Biochemist: The target is the prolyl 3,4-dihydroxylase TPA1/OFD1 N-terminal domain-containing protein from Bacteroidota.

Target sequence: MPNILDFSDVIVENTPFNHFSVDSVLKDDFQEKLFDWLESTDNWNYTKTDFYTQYEFSLLNVEIPEELQLLLSNQTINTIKEQFKKNSRTNSLKLVGLTVHKLIDGYKMGVHNDFIGEDESHRFLIQINSGWEEKNGGYLMLFNSMNSQDVSKIIMPLNNTGFGFEISPKSFHAVSTVYDFFRYTLVYTFKEVE

Starting minibinder: DKREIFYEALKDAEENGILSKDVVDRLYKAAEKLTEDEFDSKMSSLSSKLEDFIESGKPPSKEDFLKILARVFGDFFFDPPPD

Predicted starting complex, target first:
């Protein structure tokens, strides 16, 4: 199976919580096809909660173009699992979700840690944001606490960049307000199993 | 004058391509809403960091500057779109 991920230049950090980042994570042709599909699909479901609004859908629940089936391949999923295992003491991982998120003008995601129980342990995000500019906002923000002033790191959602983290009580993060842009994020979600 | 130092840092960040004009304008407006007591209080938590940038003579990185601004202005990054 062809490998669509490139983890050759991963940067691993443990502050403010365990995470890693990588640039140019998908092959360019593959990334462009994914972007085109996200721009044309009508699978989006509107979701609104107290701390965020977004459009989303699960890739596990829809028909995916043949050219994008490699997103679901064992090779792709195992490559992500192996990166988490290289970064820390991590047991076996099971894929439990594969979703896409779309934030549009005025949308944001308040500070949260995703720690809602034992069902999810790790997430890997890929930004699909061709044409993004600083004025579009939508920064991935990492925090030392729930206090929105206690920011530790700000990550521009540059096209074709990856971000992986361990979900924990300390994994506080947010997405700043998006302006005049469609901000897409592909999210692989895993559960650590014994 | 802490306010003057801050505005000069914003101008330098824009001129050096560290921050866009749009971001600088929003930060300037956010700072204008603060009383002198509020600004002084928020800048007390940053004074040593600002002094380090001034003493080094090196411009802050975009990430450093954005962190400082987030810590001083709280909800700046979550502001709604302008009309």
């Amino acid at each position: 199976m062809p490998n669509i991920l490139d983890f050759s230049d991963v940067i691993v950090e443990n502050t403010p919580f365990n995470h890693f980042s990588v640039d140019s994570v998908l092959k360019d042709d593959f990334q462009e096809k994914l972007f085109d599909w996200l721009e044309s699909t009508d699978n989006w479901n509107y979701t609104k909660t107290d701390f965020y609004t977004q459009y989303e859908f699960s890739l596990l629940n829809v028909e995916i173009p043949e050219e994008l089936q490699l997103l679901l391949s064992n090779q792709t999923i195992n490559t992500i699992k192996e990166q988490f295992k290289k970064n820390s003491r991590t047991n076996s991982l099971k894929l439990v979700g594969l979703t896409v998120h779309k934030l549009i003008d005025g949308y944001k995601m308040g500070v949260h840690n995703d720690f809602i129980g034992e069902d999810e342990s790790h997430r890997f995000l890929i930004q699909i944001n061709s044409g993004w500019e600083e004025k579009n906002g939508g920064y991935l923000m990492l925090f030392n606490s729930m206090n929105s002033q206690d920011v530790s790191k700000i990550i521009m959602p540059l096209n074709n960049t990856g971000f992986g983290f361990e979900i924990s009580p300390k994994s506080f993060h947010a997405v700043s307000t998006v302006y005049d842009f469609f901000r897409y994020t592909l999210v692989y979600t895993f559960k650590e199993v014994e | 004058d802490k306010r003057e130092i801050f505005y000069e840092a914003l101008k330098d960040a824009e001129e050096n391509g560290i921050l866009s004009k749009d971001v600088v304008d929003r930060l300037y407006k956010a700072a204008e809403k603060l009383t002198e007591d509020e600004f002084d209080s928020k800048m007390s938590s940053l004074s040593s960091k600002l002094e380090d940038f001034i003493e080094s003579g090196k411009p802050p990185s975009k990430e450093d500057f954005l962190k400082i601004l987030a810590r001083v202005f709280g909800d700046f990054f979550f502001d709604p779109p302008p009309d």

Structural biologist: All structures and binding outcomes here are computed, with no measurements behind them.

Biochemist: Binder Leu66 rests against target Ile154, and Ala70 against target Val151. Is L66M+A70L a predicted gain, loss or wash?

Structural biologist: A loss, with no reliable bound arrangement. Leucine may crowd position 70, but either replacement could be responsible.

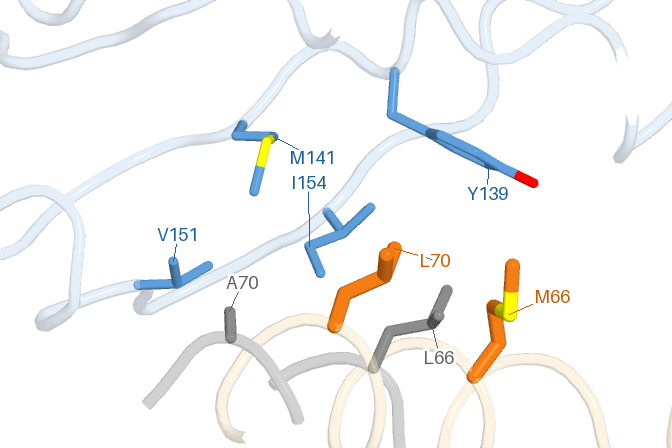
L66M+A70L near target Tyr139, Met141, Val151 and Ile154, with old side chains gray, new ones orange and target residues blue. Only one of the repeated predictions is pictured each time, with dashes for its possible hydrogen bonds; the text counts only contacts that most of the models share.

Biochemist: Binder Ser20's backbone hydrogen-bonds to target Glu134, while Lys67 contacts target Val151 and Ser152. Where does S20A+K67V stand against the starting design?

Structural biologist: Ahead in predicted binding, so it becomes the working design. Ala20 keeps the bond and also packs against Glu134. Val67 adds target Lys153 and Ile154, perhaps because a compact hydrophobic group suits that strand, though the credit cannot be divided.

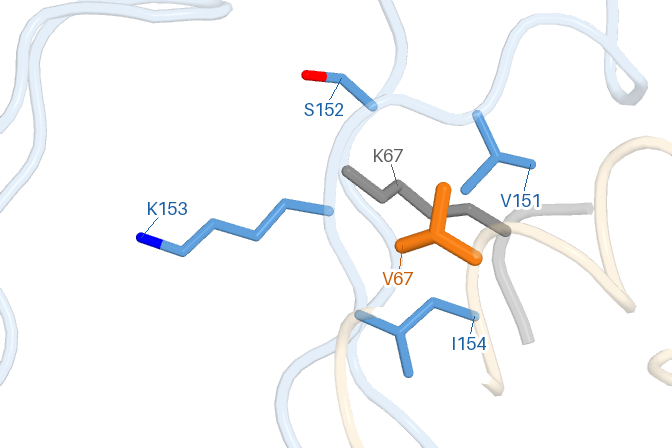
K67V beside target Val151, Ser152, Lys153 and Ile154.

Biochemist: Binder Asp22 lies against target Lys135. How does D22E affect affinity?

Structural biologist: Predicted affinity increases, and we keep it. Glu22 retains that contact, although binder Arg26 loses its hydrogen bond to target Tyr179 and Leu66 leaves target Ile154. The longer acid may reach the lysine's charge more easily.

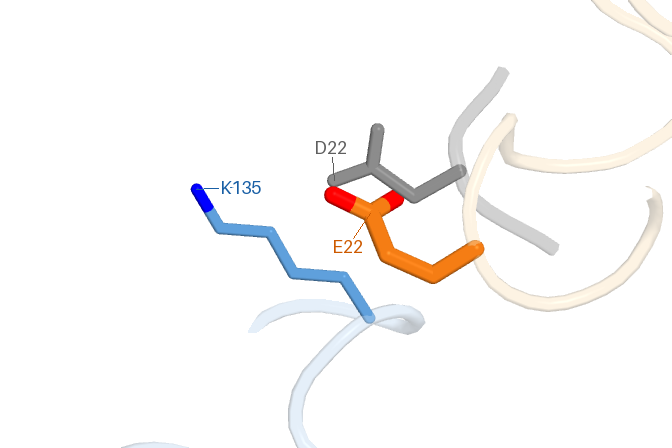
D22E beside target Lys135.

Biochemist: Binder Leu66 now touches target Tyr139, and Asp75 grazes target Ser148. Does L66V+D75Y leave binding intact?

Structural biologist: No, predicted binding is badly impaired, and no dependable complex emerges. Valine may be too short or tyrosine too bulky.

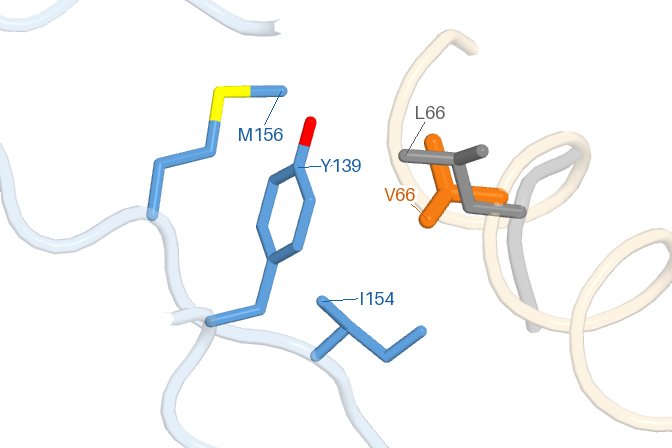
L66V near target Tyr139, Ile154 and Met156.

Biochemist: Binder Phe78 nestles among target Lys108, Met141, Ala174 and Ser176, its backbone bonding to Lys108 and Thr177. Would F78H be expected to raise or lower binding?

Structural biologist: Lower it sharply. His78 keeps Met141 and the Lys108 bond, but trades the rest for target Phe143 and Ser148. This site apparently prefers a large nonpolar ring.

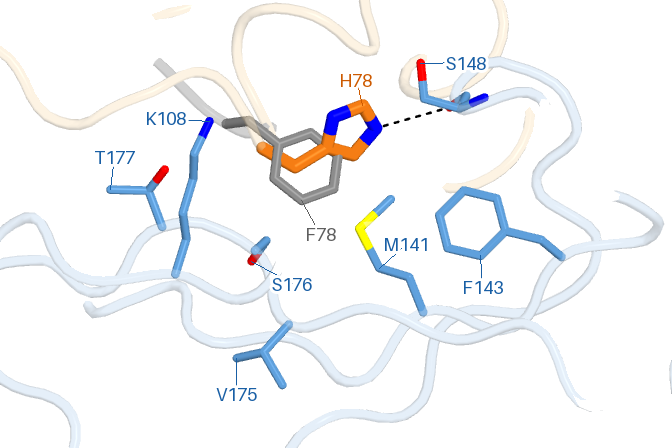
F78H among target Lys108, Met141, Phe143, Ser148, Ser176 and Thr177.

Biochemist: Binder Lys62 forms a salt bridge with target Glu134 and touches target Met156. Does K62L bring stronger binding?

Structural biologist: No, modelled binding weakens. Leu62 retains only Met156, and binder Ala20 stops packing against Glu134. Binder Leu66 regains target Ile154, but that seemingly cannot offset the lost charge pair.

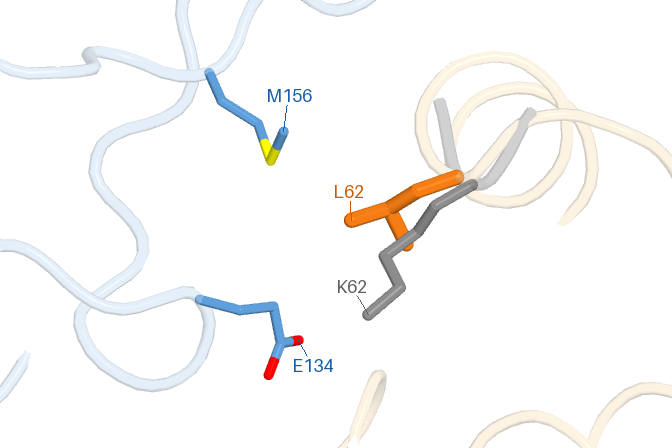
K62L beside target Glu134 and Met156.

Biochemist: Binder Arg71 hydrogen-bonds to target Val151's backbone, and Asp79's backbone bonds to target Thr177 and Tyr179. Quick check on R71K+D79A: gain, loss or wash?

Structural biologist: A predicted gain, and both replacements stay. Lys71 merely brushes target Gln149 and Val151, while Ala79 preserves the backbone bonds, which need no acidic side chain. The contacts don't explain the improvement.

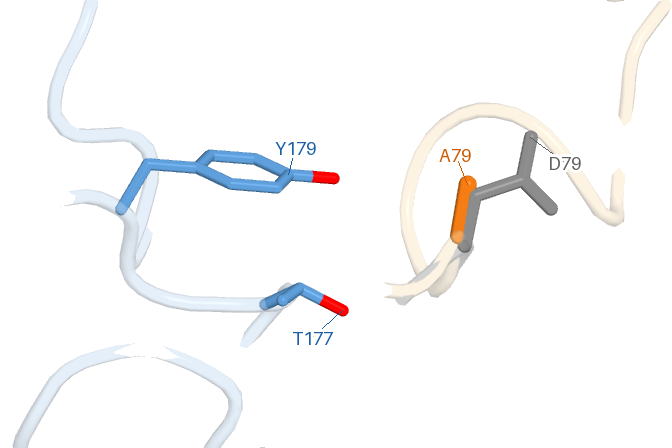
D79A beside target Thr177 and Tyr179.

Biochemist: Binder Leu66 sits against target Tyr139, and Ala70 against target Val151. Where does L66M+A70Y stand relative to the working design?

Structural biologist: Far behind in the predictions. Met66 keeps Tyr139, and Tyr70 adds target Met141 and a hydrogen bond to Ser148's backbone. However, binder Val67 loses target Val151 and Ser152. The ring may wedge the helix away, although methionine could contribute too.

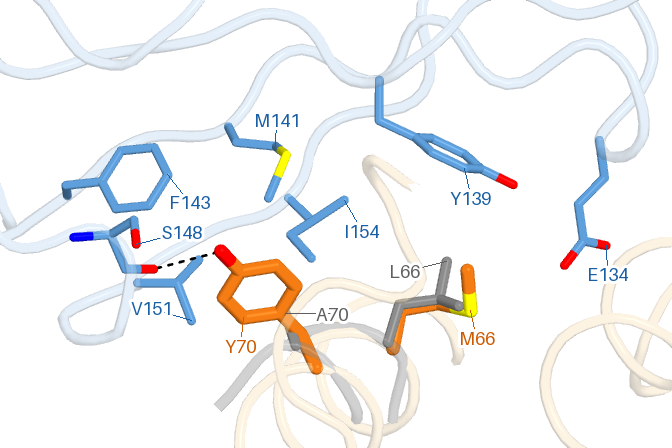
L66M+A70Y near target Tyr139, Met141, Ser148, Val151 and Ile154.

Biochemist: Binder Phe78 occupies its site by target Met141, and Pro80 skims target Tyr179. What does F78E+P80A do to affinity?

Structural biologist: Predicted affinity decreases steeply. Glu78 holds only the backbone bond to target Lys108, Ala80 makes no lasting contact, and binder Ala79 loses its Tyr179 bond. A charge probably suits this site poorly, and removing proline may loosen the tail.

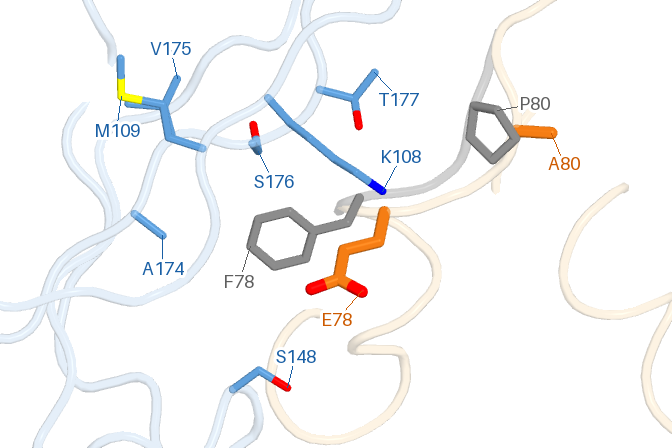
F78E+P80A near target Lys108, Ala174, Ser176 and Thr177.

Biochemist: Binder Val23 touches target Glu134, Glu63 lightly meets target Ile154 and Met156, and Phe78 is seated as before. Does binding survive V23A+E63Q+F78L intact?

Structural biologist: No, it is predicted to suffer. Ala23 loses contact, Gln63 hydrogen-bonds to Ile154's backbone, and Leu78 keeps only target Met141. Hydrophobicity alone may be insufficient at position 78, though the other replacements cloud that inference.

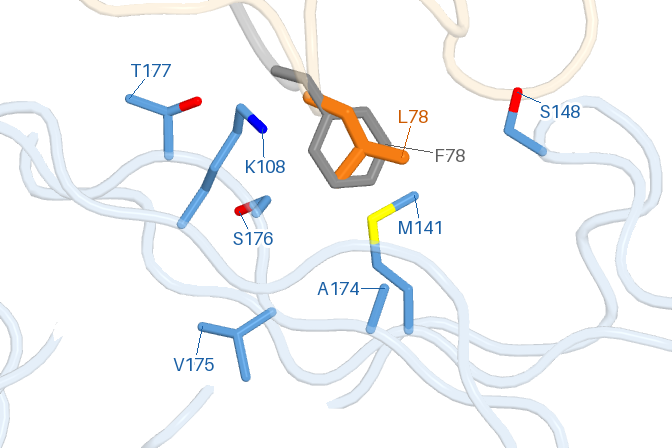
F78L near target Lys108, Met141, Ala174, Ser176 and Thr177.

Biochemist: Binder Ala70 contacts target Val151, and Pro81 lies on target Asp105, Gly106 and Tyr179. Should A70D+P81D raise or lower binding?

Structural biologist: Lower it greatly, in the model. Asp70 only grazes target Met141 and Val151, Asp81 disengages, and binder Phe77 and Ala79 lose backbone bonds to the target. Acids plausibly fit poorly beside hydrophobic Val151 and negative Asp105.

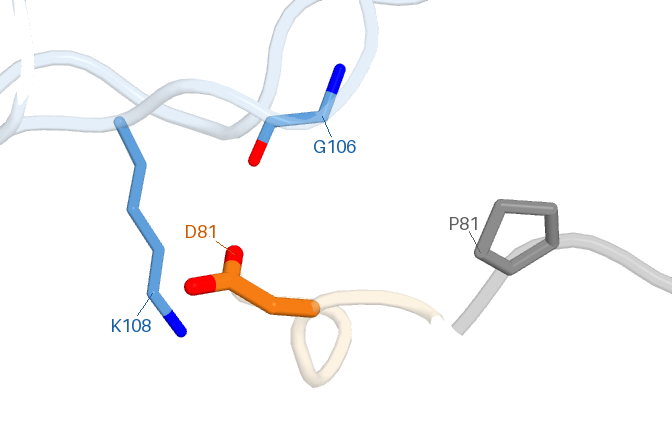
P81D near target Gly106 and Lys108, with the old binder superimposed on the new pose.

Biochemist: Binder Phe39 and Met43, in the third helix, make no sustained target contact. Does F39L+M43V strengthen binding?

Structural biologist: Yes, stronger binding is predicted, and the pair joins the working design. Neither new residue engages the target, but binder Arg26 gains a hydrogen bond to target Lys135's backbone. The effect is presumably indirect, perhaps through helix repacking.

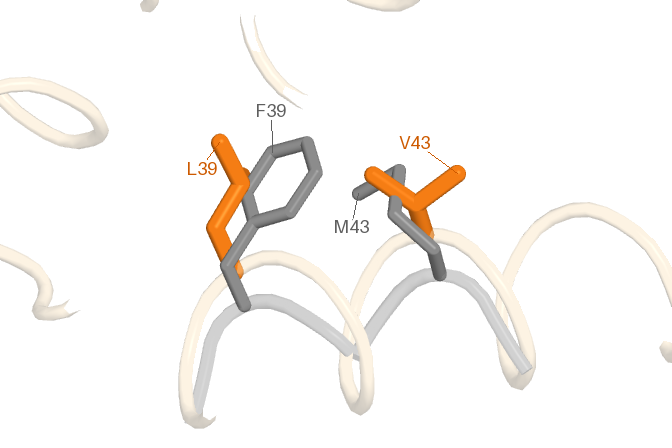
F39L+M43V, with no target residue close enough to show.

Biochemist: Binder Lys62 engages target Glu134 and Met156, Ala70 meets target Val151, and Phe76 brushes target Tyr179. Is K62H+A70S+F76R a gain, loss or wash?

Structural biologist: A large predicted loss, without a trustworthy docked structure. Mostly neutral histidine would be a poor partner for Glu134, echoing K62L, but the other replacements may also matter.

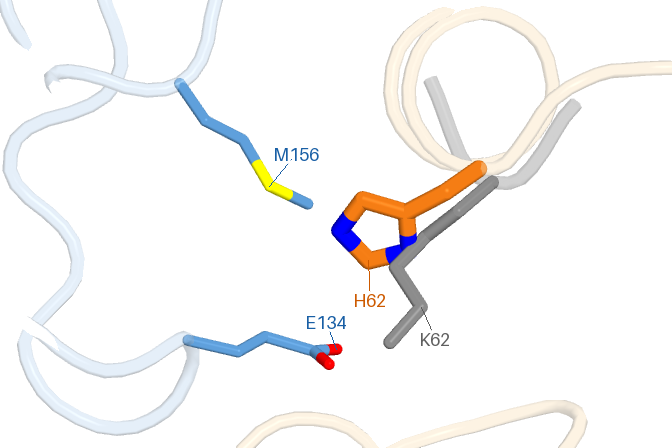
K62H near target Glu134 and Met156, with the variant superimposed on the earlier design's pose.

Biochemist: Binder Ala9, Ser45 and Gly74 all lack persistent target contacts. Where does A9I+S45K+G74A stand?

Structural biologist: Ahead in computed binding, so all three carry forward. Ile9 and Lys45 remain off the interface, while Ala74 meets target Gln149. Binder Lys62 packs less against target Glu134 but keeps its salt bridge. Alanine may also steady the helix, though its contribution isn't isolated.

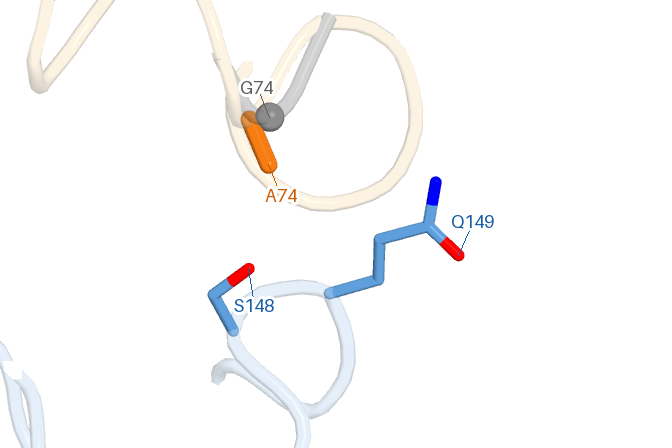
G74A beside target Ser148 and Gln149.

Biochemist: Binder Tyr7, in the first helix, has no regular target partner. How does Y7D affect affinity?

Structural biologist: There is no discernible predicted effect, so Tyr7 stays. Asp7 is likewise off the interface, which probably explains the tolerance. Binder Lys71 loses its packing against target Val151 at no evident cost.

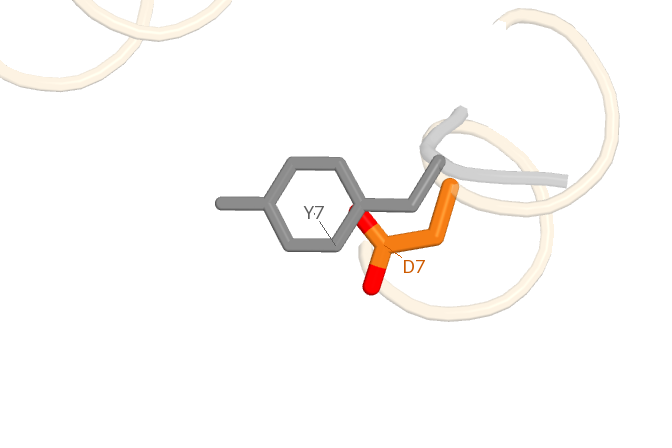
Y7D, with no target residue close enough to show.

Biochemist: Binder Leu19 just reaches target Glu134, and Asp83 has no stable target contact. Does L19I+D83N leave binding intact?

Structural biologist: Yes, essentially untouched in the predictions, and the working design stands. Both new residues remain peripheral, and target Met156 exchanges binder Lys62 for Leu66.

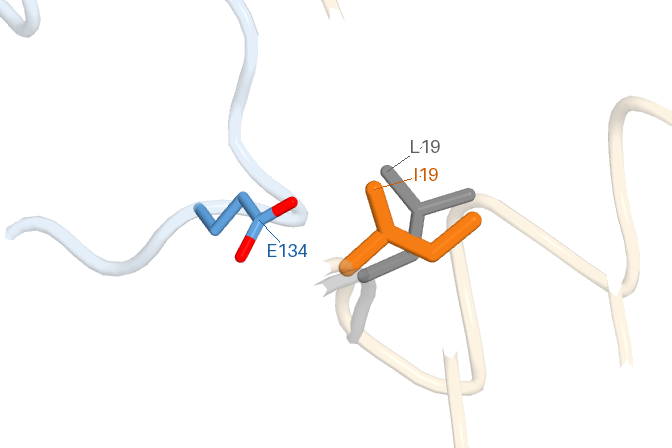
L19I beside target Glu134.

Biochemist: Which design comes out best overall?

Structural biologist: The one carrying A9I+S20A+D22E+F39L+M43V+S45K+K67V+R71K+G74A+D79A. Its predicted binding far exceeds the starting design's, and its interface is modelled with confidence.

Final sequence: DKREIFYEILKDAEENGILAKEVVDRLYKAAEKLTEDELDSKVSKLSSKLEDFIESGKPPSKEDFLVILAKVFADFFFAPPPD

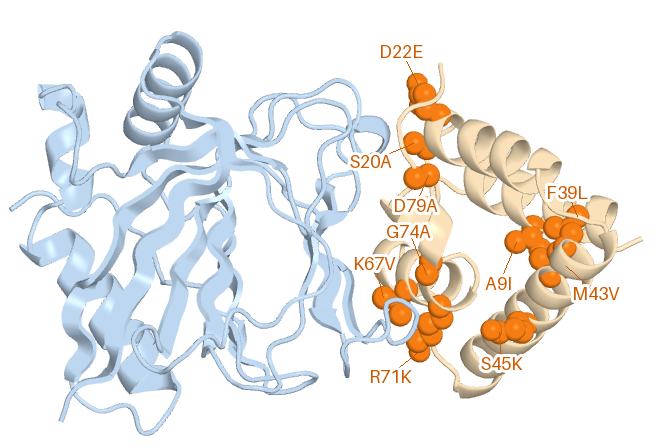
The final complex, with the target pale blue, the binder pale orange and side chains that differ from the start as orange spheres.

Biochemist: So what does this target want from a binder?

Structural biologist: The predictions favor aromatic packing flanked by backbone hydrogen bonds. Binder Phe78 fills the site formed by target Lys108, Met141, Ala174 and Ser176, while Phe77, never varied, covers target Tyr139, Met141 and Ile154. The binder's backbone at positions 77 to 79 bonds to target Lys108, Thr177 and Tyr179, and Pro81 caps the neighboring target loop.

Along target Val151 to Ile154, they favor modest hydrophobic side chains: binder Leu66, Val67 and Ala70, with Ala74 nearby. They also favor complementary charges, with binder Lys62 opposite target Glu134 and binder Glu22 opposite target Lys135, both salt bridges in the final model.

The clearest things to avoid are losing the phenyl ring at binder position 78 and the positive charge at 62. Bulk or polarity at 70, replacing Leu66 and removing the tail prolines also look unfavorable, though those changes appear only alongside others.